# Substitutions in a helical minibinder for a WXG100 family protein

The target was a WXG100 family type VII secretion target.

Target sequence: MAYDGINLDYGKILEVTTLMTNAHEQIVPTIENLRTRVNNLVDDGMVFQQSSEVIRNTYNNFDTSLKSAVKGIQDFADMFNSIKKNAEEFDAGIKNSLNQTK

Starting binder sequence: SSLKKKLKKAEEIANKTIDEFYKVVKLFRKILKIIRKNLKEEKKKADGEDKKKLEKKLDEIEDMEKEVDKLEDRIDKIEDVVDEAFPNN

The two are predicted to dock like this:
Amino acid sequence: MAYDGINLDYGKILEVTTLMTNAHEQIVPTIENLRTRVNNLVDDGMVFQQSSEVIRNTYNNFDTSLKSAVKGIQDFADMFNSIKKNAEEFDAGIKNSLNQTK
Amino acid sequence: SSLKKKLKKAEEIANKTIDEFYKVVKLFRKILKIIRKNLKEEKKKADGEDKKKLEKKLDEIEDMEKEVDKLEDRIDKIEDVVDEAFPNN
Repeated sequence: MAYDGINLDYGKILEVTTLMTNAHEQIVPTIENLRTRVNNLVDDGMVFQQSSEVIRNTYNNFDTSLKSAVKGIQDFADMFNSIKKNAEEFDAGIKNSLNQTK
Repeated sequence: SSLKKKLKKAEEIANKTIDEFYKVVKLFRKILKIIRKNLKEEKKKADGEDKKKLEKKLDEIEDMEKEVDKLEDRIDKIEDVVDEAFPNN
């Protein structure tokens, strides 16, 4: 599968990039909407003073992980583009070597 | 090869990204659990219109839990594709 997998591995890496880009567009806004719904639910002042510090601290950890996930999506897209450019340069390098043997 | 190193790094980035999304889901579930417990405790003390308001809030929590489950399902699908893309971890 290794040799037959170069284009398949590239195709699967593209699929991961696409799914992660879709995740950024769909998952992150859904998470932010859920956060807004929680804030609205607790904002009417009925009962959350005892839990507000734990919730705030948990949201801090949540924000850290969400930031890291979003950065990971961008980092993966950057790495995919780097991999793609490497493959294009390799093909060009082989072409140039064959031409220079004239 | 430089390409092989980049593929290994891409796998590491994908797996870390997936792990961070699972952490987001876990932490949000923790928040909903805390809120649900507090709402149930306040509902026991409440009557009339206040109790109805708390019941509506509990229904909202349940709906949000369903949305979190859908988010986790999306992350699971991404993980499956990552595992297929990088089968020799």

All structures and binding outcomes described here were computed, and none was measured in an experiment.

## The start and middle of helix 1

The first design changed the binder from L to Y at position 3, L to S at 7, D to G at 50 and L to K at 71, and computed binding went down. Binder L3 and L7 had both rested against target I83. The tyrosine moved to target N86 and A87, and the serine only grazed I83, suggesting a loss of hydrophobic cover. The lysine added a hydrogen bond to target T30, while position 50 made no lasting contact.

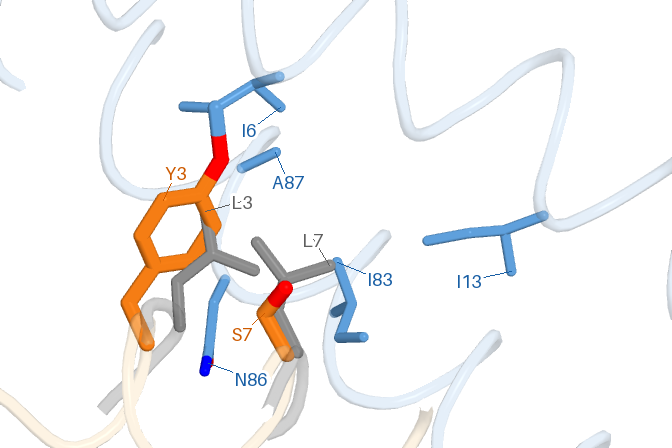
L to Y at position 3 and L to S at 7 near target I83, N86 and A87, with old side chains gray, new ones orange and target residues blue. Throughout, dashed lines are the polar contacts of just the one model drawn; the text counts only contacts that most of the models share.

K to R at position 9 with F to R at 21 was predicted to be deleterious. Binder F21 had lain against target I27, A69 and I73. Its replacement lost A69, binder R9 scarcely reached target M79, and the binder shifted on the target. Placing a charge among nonpolar side chains was a likely cost.

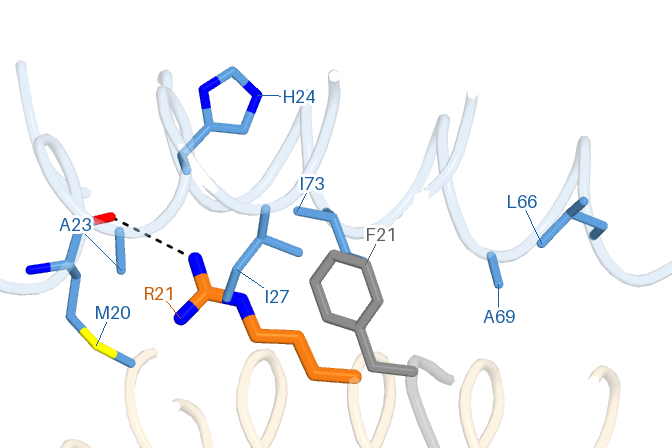
F to R at position 21, with target I27, A69 and I73.

K to N at position 6 and L to I at 39 raised computed binding, and both were carried forward in the best design so far. Binder N6 kept target M79 and a hydrogen bond to N86 but gave up S82 and I83. Binder I39 settled against target V47, whereas the leucine had only brushed L41. This nonpolar contact may have helped, although neither substitution was tested alone.

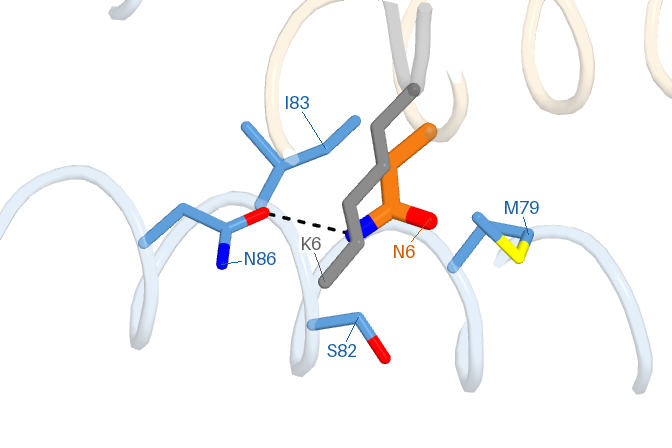
K to N at position 6, beside target M79, S82, I83 and N86.

The next design combined K to Y at position 16, L to Q at 27, I to K at 35 and I to R at 78. It was predicted to be neutral and was not kept. The glutamine retained target T58, N61 and F62. New hydrogen bonds joined the tyrosine to target S68, the lysine to the V38 backbone, and the arginine to N22 and the L19 backbone. Lost contacts with target M46 and V47 may have offset them.

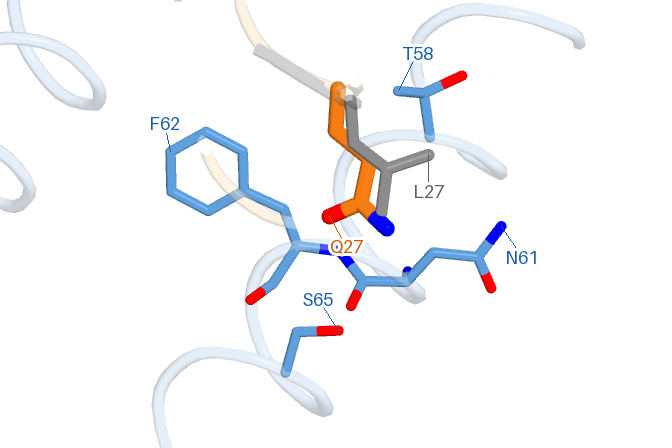
L to Q at position 27, with target T58, N61 and F62.

Computed binding fell with K to L at position 9, F to L at 21, I to R at 31 and D to P at 50. Binder L9 still met target M79, but L21 only skimmed the patch that phenylalanine had covered. The arginine bonded to the backbone of target I55 while bringing a charge beside V38, Y59 and F62. The proline lost target M46 and may have strained helix 2, so several causes were plausible.

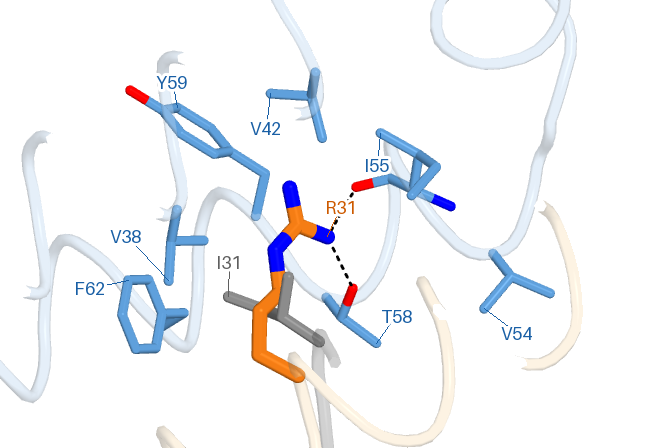
I to R at position 31, among target V38, I55, Y59 and F62.

F to L at position 21, now paired with R to Q at 74, was predicted to be deleterious. Binder position 74 touched target I27 before and after, whereas position 21 lost target I27, V28 and I73 and kept only A69. Leucine was probably too small to replace the aromatic ring.

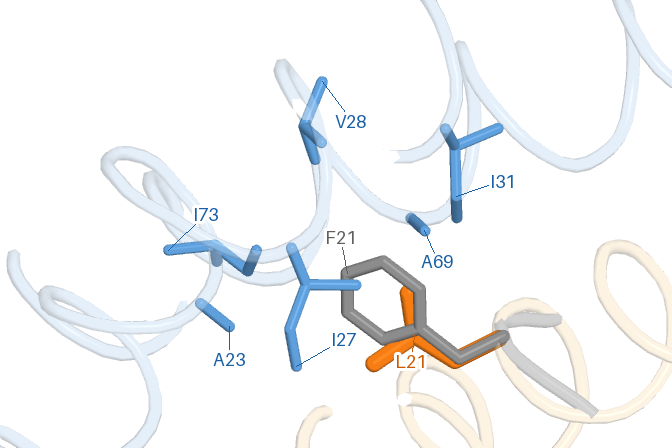
F to L at position 21, with target I27, V28, A69 and I73.

## The central hydrophobic surface and its flanks

K to L at position 23, F to M at 28, E to K at 42 and L to T at 71 were together predicted to be beneficial, and all four joined the best design so far. Binder L23 made firmer contact with target S65, M28 kept target L34, V38 and F62 while releasing R35, and T71 exchanged target T30 for I31.

Binder E42 had touched only F48 in a target loop. The lysine lay along M46, V47 and F48 and formed a hydrogen bond to the G45 backbone. Its long aliphatic stem and terminal amine appeared to suit this loop, but its share of the gain was not isolated.

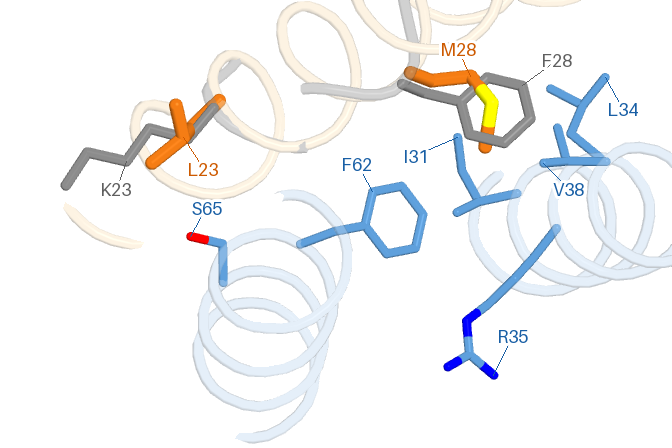
F to M at position 28 and K to L at 23, with target L34, V38, F62 and S65.

With N to A at position 6 and M to P at 28, computed binding went down sharply. The alanine lost the hydrogen bond to target N86, and the proline lost target L34 and V38. Binder positions 20, 21 and 23 also shed contacts. Proline cannot donate a backbone hydrogen bond, so it probably distorted helix 1 in the middle of the interface.

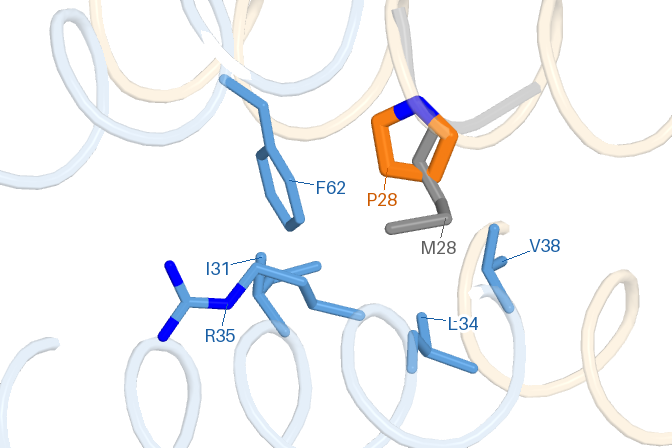
M to P at position 28, facing target L34, V38 and F62.

A design carrying L to N at position 3, I to A at 34, E to L at 67 and A to Y at 85 was predicted to be deleterious. The asparagine bonded to the backbone of target I83 but left Y3, L8 and N86. The alanine no longer reached target S51, V54 or I55. Binder positions 67 and 85 kept their partners, which pointed toward the lost nonpolar bulk at 3 and 34.

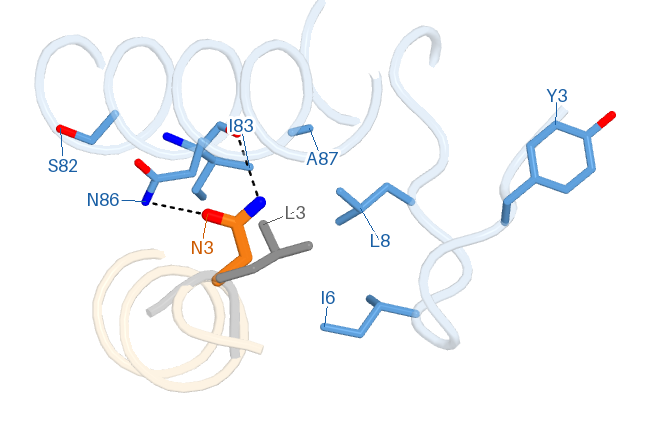
L to N at position 3, near target Y3, L8, I83 and N86.

Computed binding was essentially unchanged by K to M at position 4, L to Q at 23, N to A at 38 and K to Y at 77, and none was retained. Binder positions 4 and 23 still met target I6 and S65, respectively. The alanine stayed against target V47 and F48 without the hydrogen bonds to S51 and the F48 backbone. Either those bonds mattered little, or gains such as the tyrosine's contact with target L19 compensated.

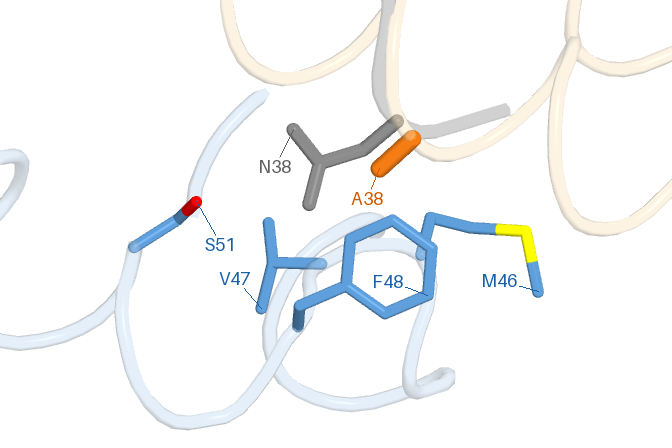
N to A at position 38, with target V47, F48 and S51.

S to N at position 1, K to A at 16, F to Y at 21 and E to K at 84 lowered computed binding. The tyrosine bonded to the backbone of target M20 and met H24 but lost V28 and I73, as though its hydroxyl had redirected the ring. The charge reversal at 84 removed a salt bridge with target K12, another possible cost. Binder positions 1 and 16 had little contact to lose.

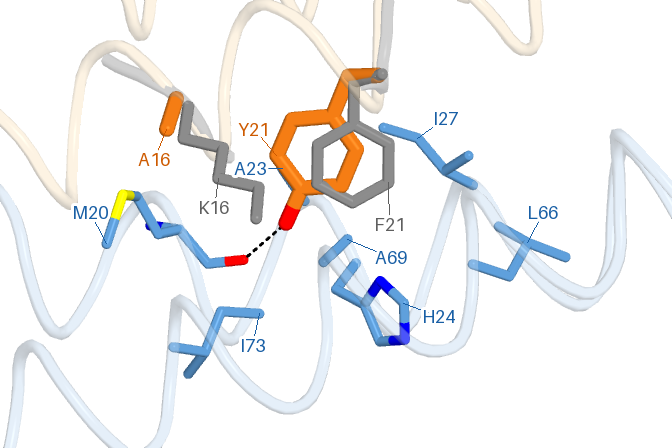
F to Y at position 21 and K to A at 16, with target M20, H24, I27 and I73.

The combination of N to Q at position 6, L to N at 27, and I to L at both 31 and 35 was predicted to be neutral and was set aside. The glutamine added target I83 and a hydrogen bond to S82, and the asparagine kept the leucine's partners. Binder L31 preserved contact with target V38, I55, T58 and Y59, while L35 traded target V47 and I55 for M46. Similarly sized aliphatic residues seemed interchangeable at 31 and 35.

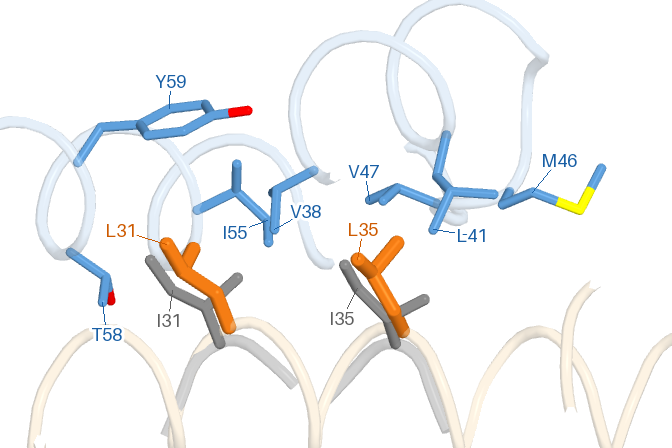
I to L at positions 31 and 35, among target V38, L41, I55 and Y59.

S to R at position 1, L to Y at 3, I to Y at 31 and R to N at 74 were predicted to be strongly deleterious. Binder position 1 stayed free. The tyrosine at 3 exchanged target Y3, L8 and N86 for I6 and F90, and binder positions 4, 6 and 7 lost contacts too. The asparagine lost the hydrogen bond to target Q26. The tyrosine at 31 kept the isoleucine's neighbors; it may have crowded them, but the contacts did not show this.

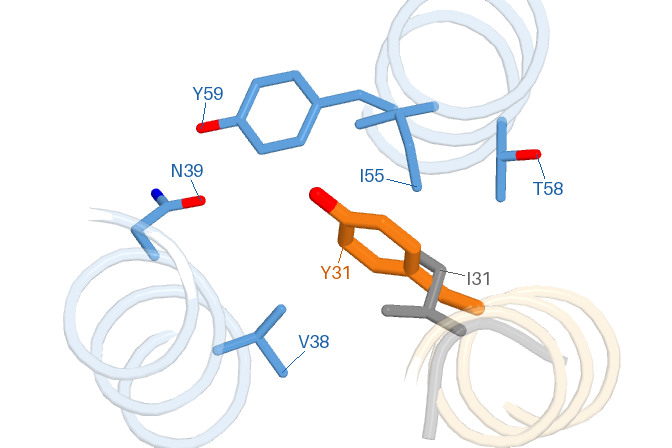
I to Y at position 31, with target V38, I55, T58 and Y59.

After E to D at position 20, I to P at 34, I to F at 35 and F to Y at 86, computed binding went down. The aspartate bonded to target S68 instead of S65, and binder F35 spread across target M46, V47 and F48. However, the proline lost target S51 and V54, and binder Y86 made only glancing contact with target I13 and F76. A disturbed helix or a looser C-terminal contact could have explained the decline.

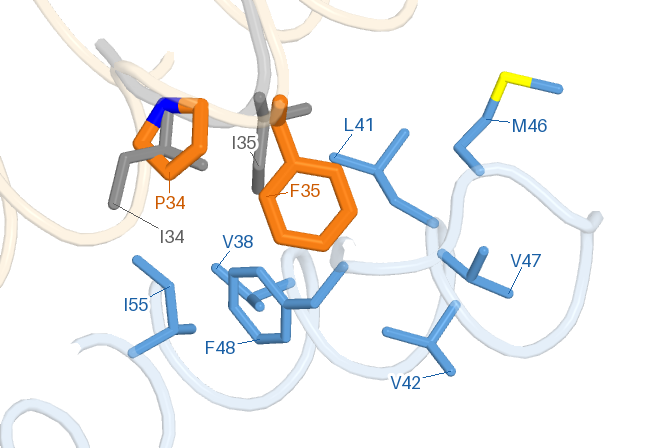
I to F at position 35 and I to P at 34, near target V38, V47, F48 and I55.

## Contacts along both helices

L to I at position 3, L to F at 7, K to M at 16 and E to N at 20 left computed binding about level, so the best design so far stood. The isoleucine touched only target Y3, but the phenylalanine reached target I6, L8 and I13, perhaps making up the lost nonpolar contact. The methionine had no stable partner, and the asparagine stayed beside target S65 without the hydrogen bond.

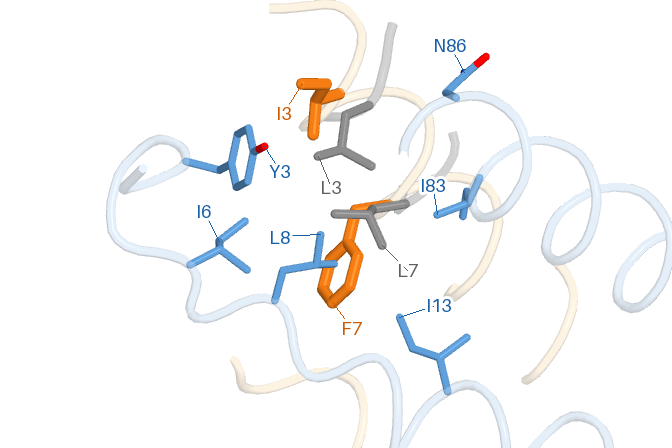
L to I at position 3 and L to F at 7, with target Y3, I6, L8 and I13.

E to S at position 20, K to I at 30, I to L at 35 and N to D at 88 were predicted to be neutral and were not adopted. The leucine kept target V38, L41, V47 and I55, while the serine lost target S65 but retained S68 and A69. Binder positions 30 and 88 lay largely outside the interface.

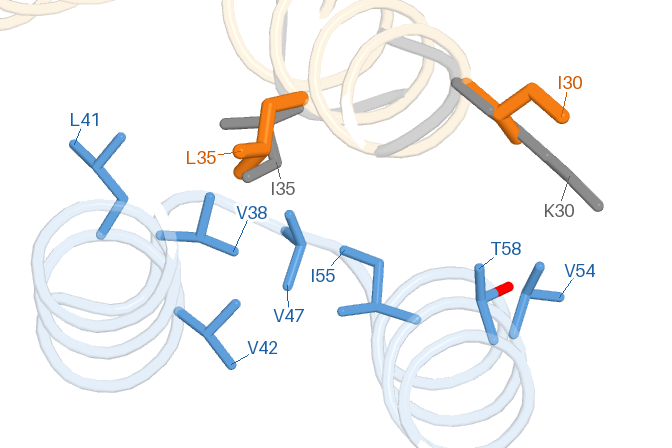
I to L at position 35 and K to I at 30, with target V38, L41, I55 and T58.

Pairing E to S at position 20 with V to T at 81 made little difference to computed binding, and neither was kept. The hydrogen bond to target S65 again appeared dispensable. Threonine, which resembles valine in shape, preserved the contacts with target E15, V16 and L19.

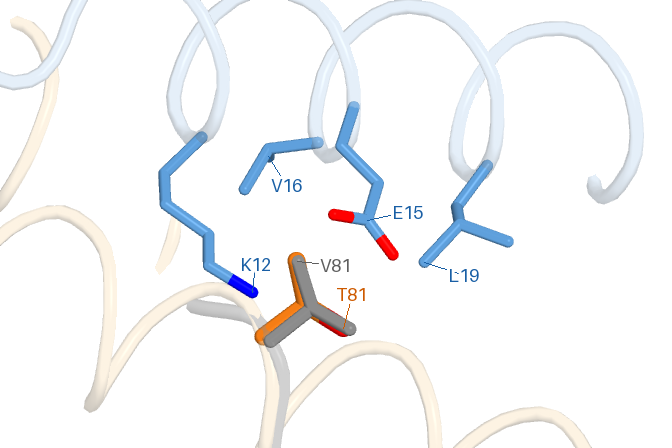
V to T at position 81, beside target E15, V16 and L19.

For K to E at position 9, K to R at 30, E to R at 41 and R to E at 74, the prediction was neutral, leaving the best design so far in place. Despite their reversed charges, binder positions 9, 41 and 74 still touched target M79, F48 and I27, respectively, presumably through their aliphatic stems. The hydrogen bond to target Q26 disappeared, and binder R30 found no lasting partner.

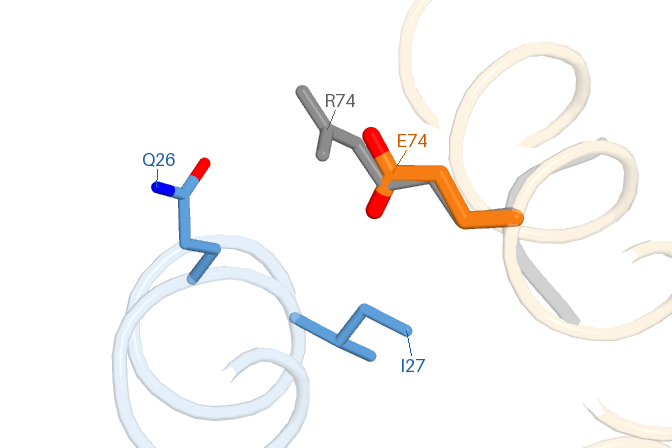
R to E at position 74, with target Q26 and I27.

T to L at position 17 with N to Y at 38 reduced computed binding. The leucine exchanged target A69 for I73. The tyrosine bonded to the backbone of target V47, replacing the bonds to F48 and S51. Binder I31, I34 and I35 each lost contact with part of the target, suggesting that added bulk at one or both sites had displaced helix 1.

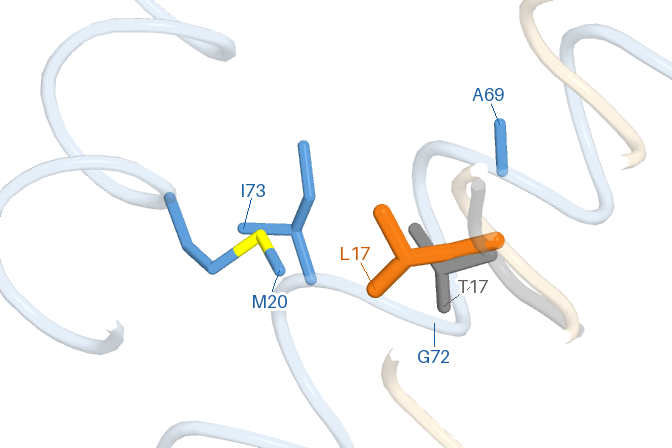
T to L at position 17, among target M20, A69, G72 and I73.

## The interface as a whole

The best design overall carried K to N at position 6, K to L at 23, F to M at 28, L to I at 39, E to K at 42 and L to T at 71. Its computed binding exceeded that of the starting design, and its interface was predicted with confidence.

Its sequence was: SSLKKNLKKAEEIANKTIDEFYLVVKLMRKILKIIRKNIKEKKKKADGEDKKKLEKKLDEIEDMEKEVDKTEDRIDKIEDVVDEAFPNN

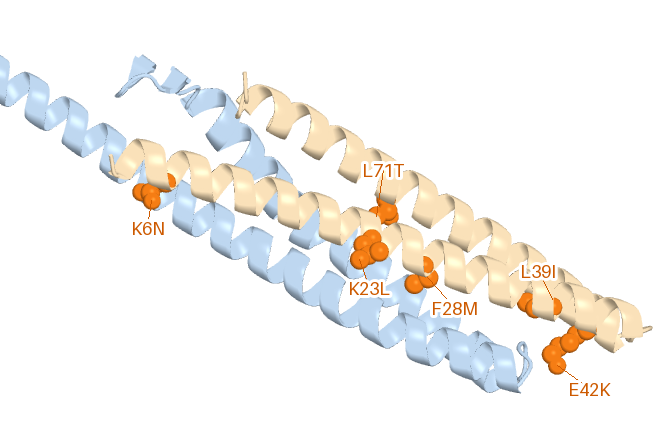
The whole complex, with the target pale blue, the binder pale orange and side chains that differ from the start as orange spheres.

The predictions favored an unbroken helix 1 with a long nonpolar face. Because substitutions always came in groups, preferences at single positions remained inferences. The best supported was phenylalanine at binder position 21, against target I27, V28, A69 and I73. The predictions also favored medium-sized aliphatic residues at binder positions 31 and 34, near target I55, and hydrophobic residues at 3 and 7, near target L8 and I83. Binder M28 accompanied a predicted gain, as did I39 and K42 beside the target loop from G45 to F48.

Helix 2 and its tail supplied nonpolar contacts through binder M64, I78, V82 and F86. Salt bridges linked binder K57, E60 and E84 to target D44, R37 and K12, respectively. Binder positions 20, 27, 35, 74 and 81 tolerated some variation, and extra hydrogen bonds did not reliably raise computed binding.

The predictions disfavored designs with proline inside a helix, with leucine, tyrosine or arginine at 21, with arginine or tyrosine at 31, with tyrosine or asparagine at 3, with alanine at 34, or with added bulk at 17 and 38 together.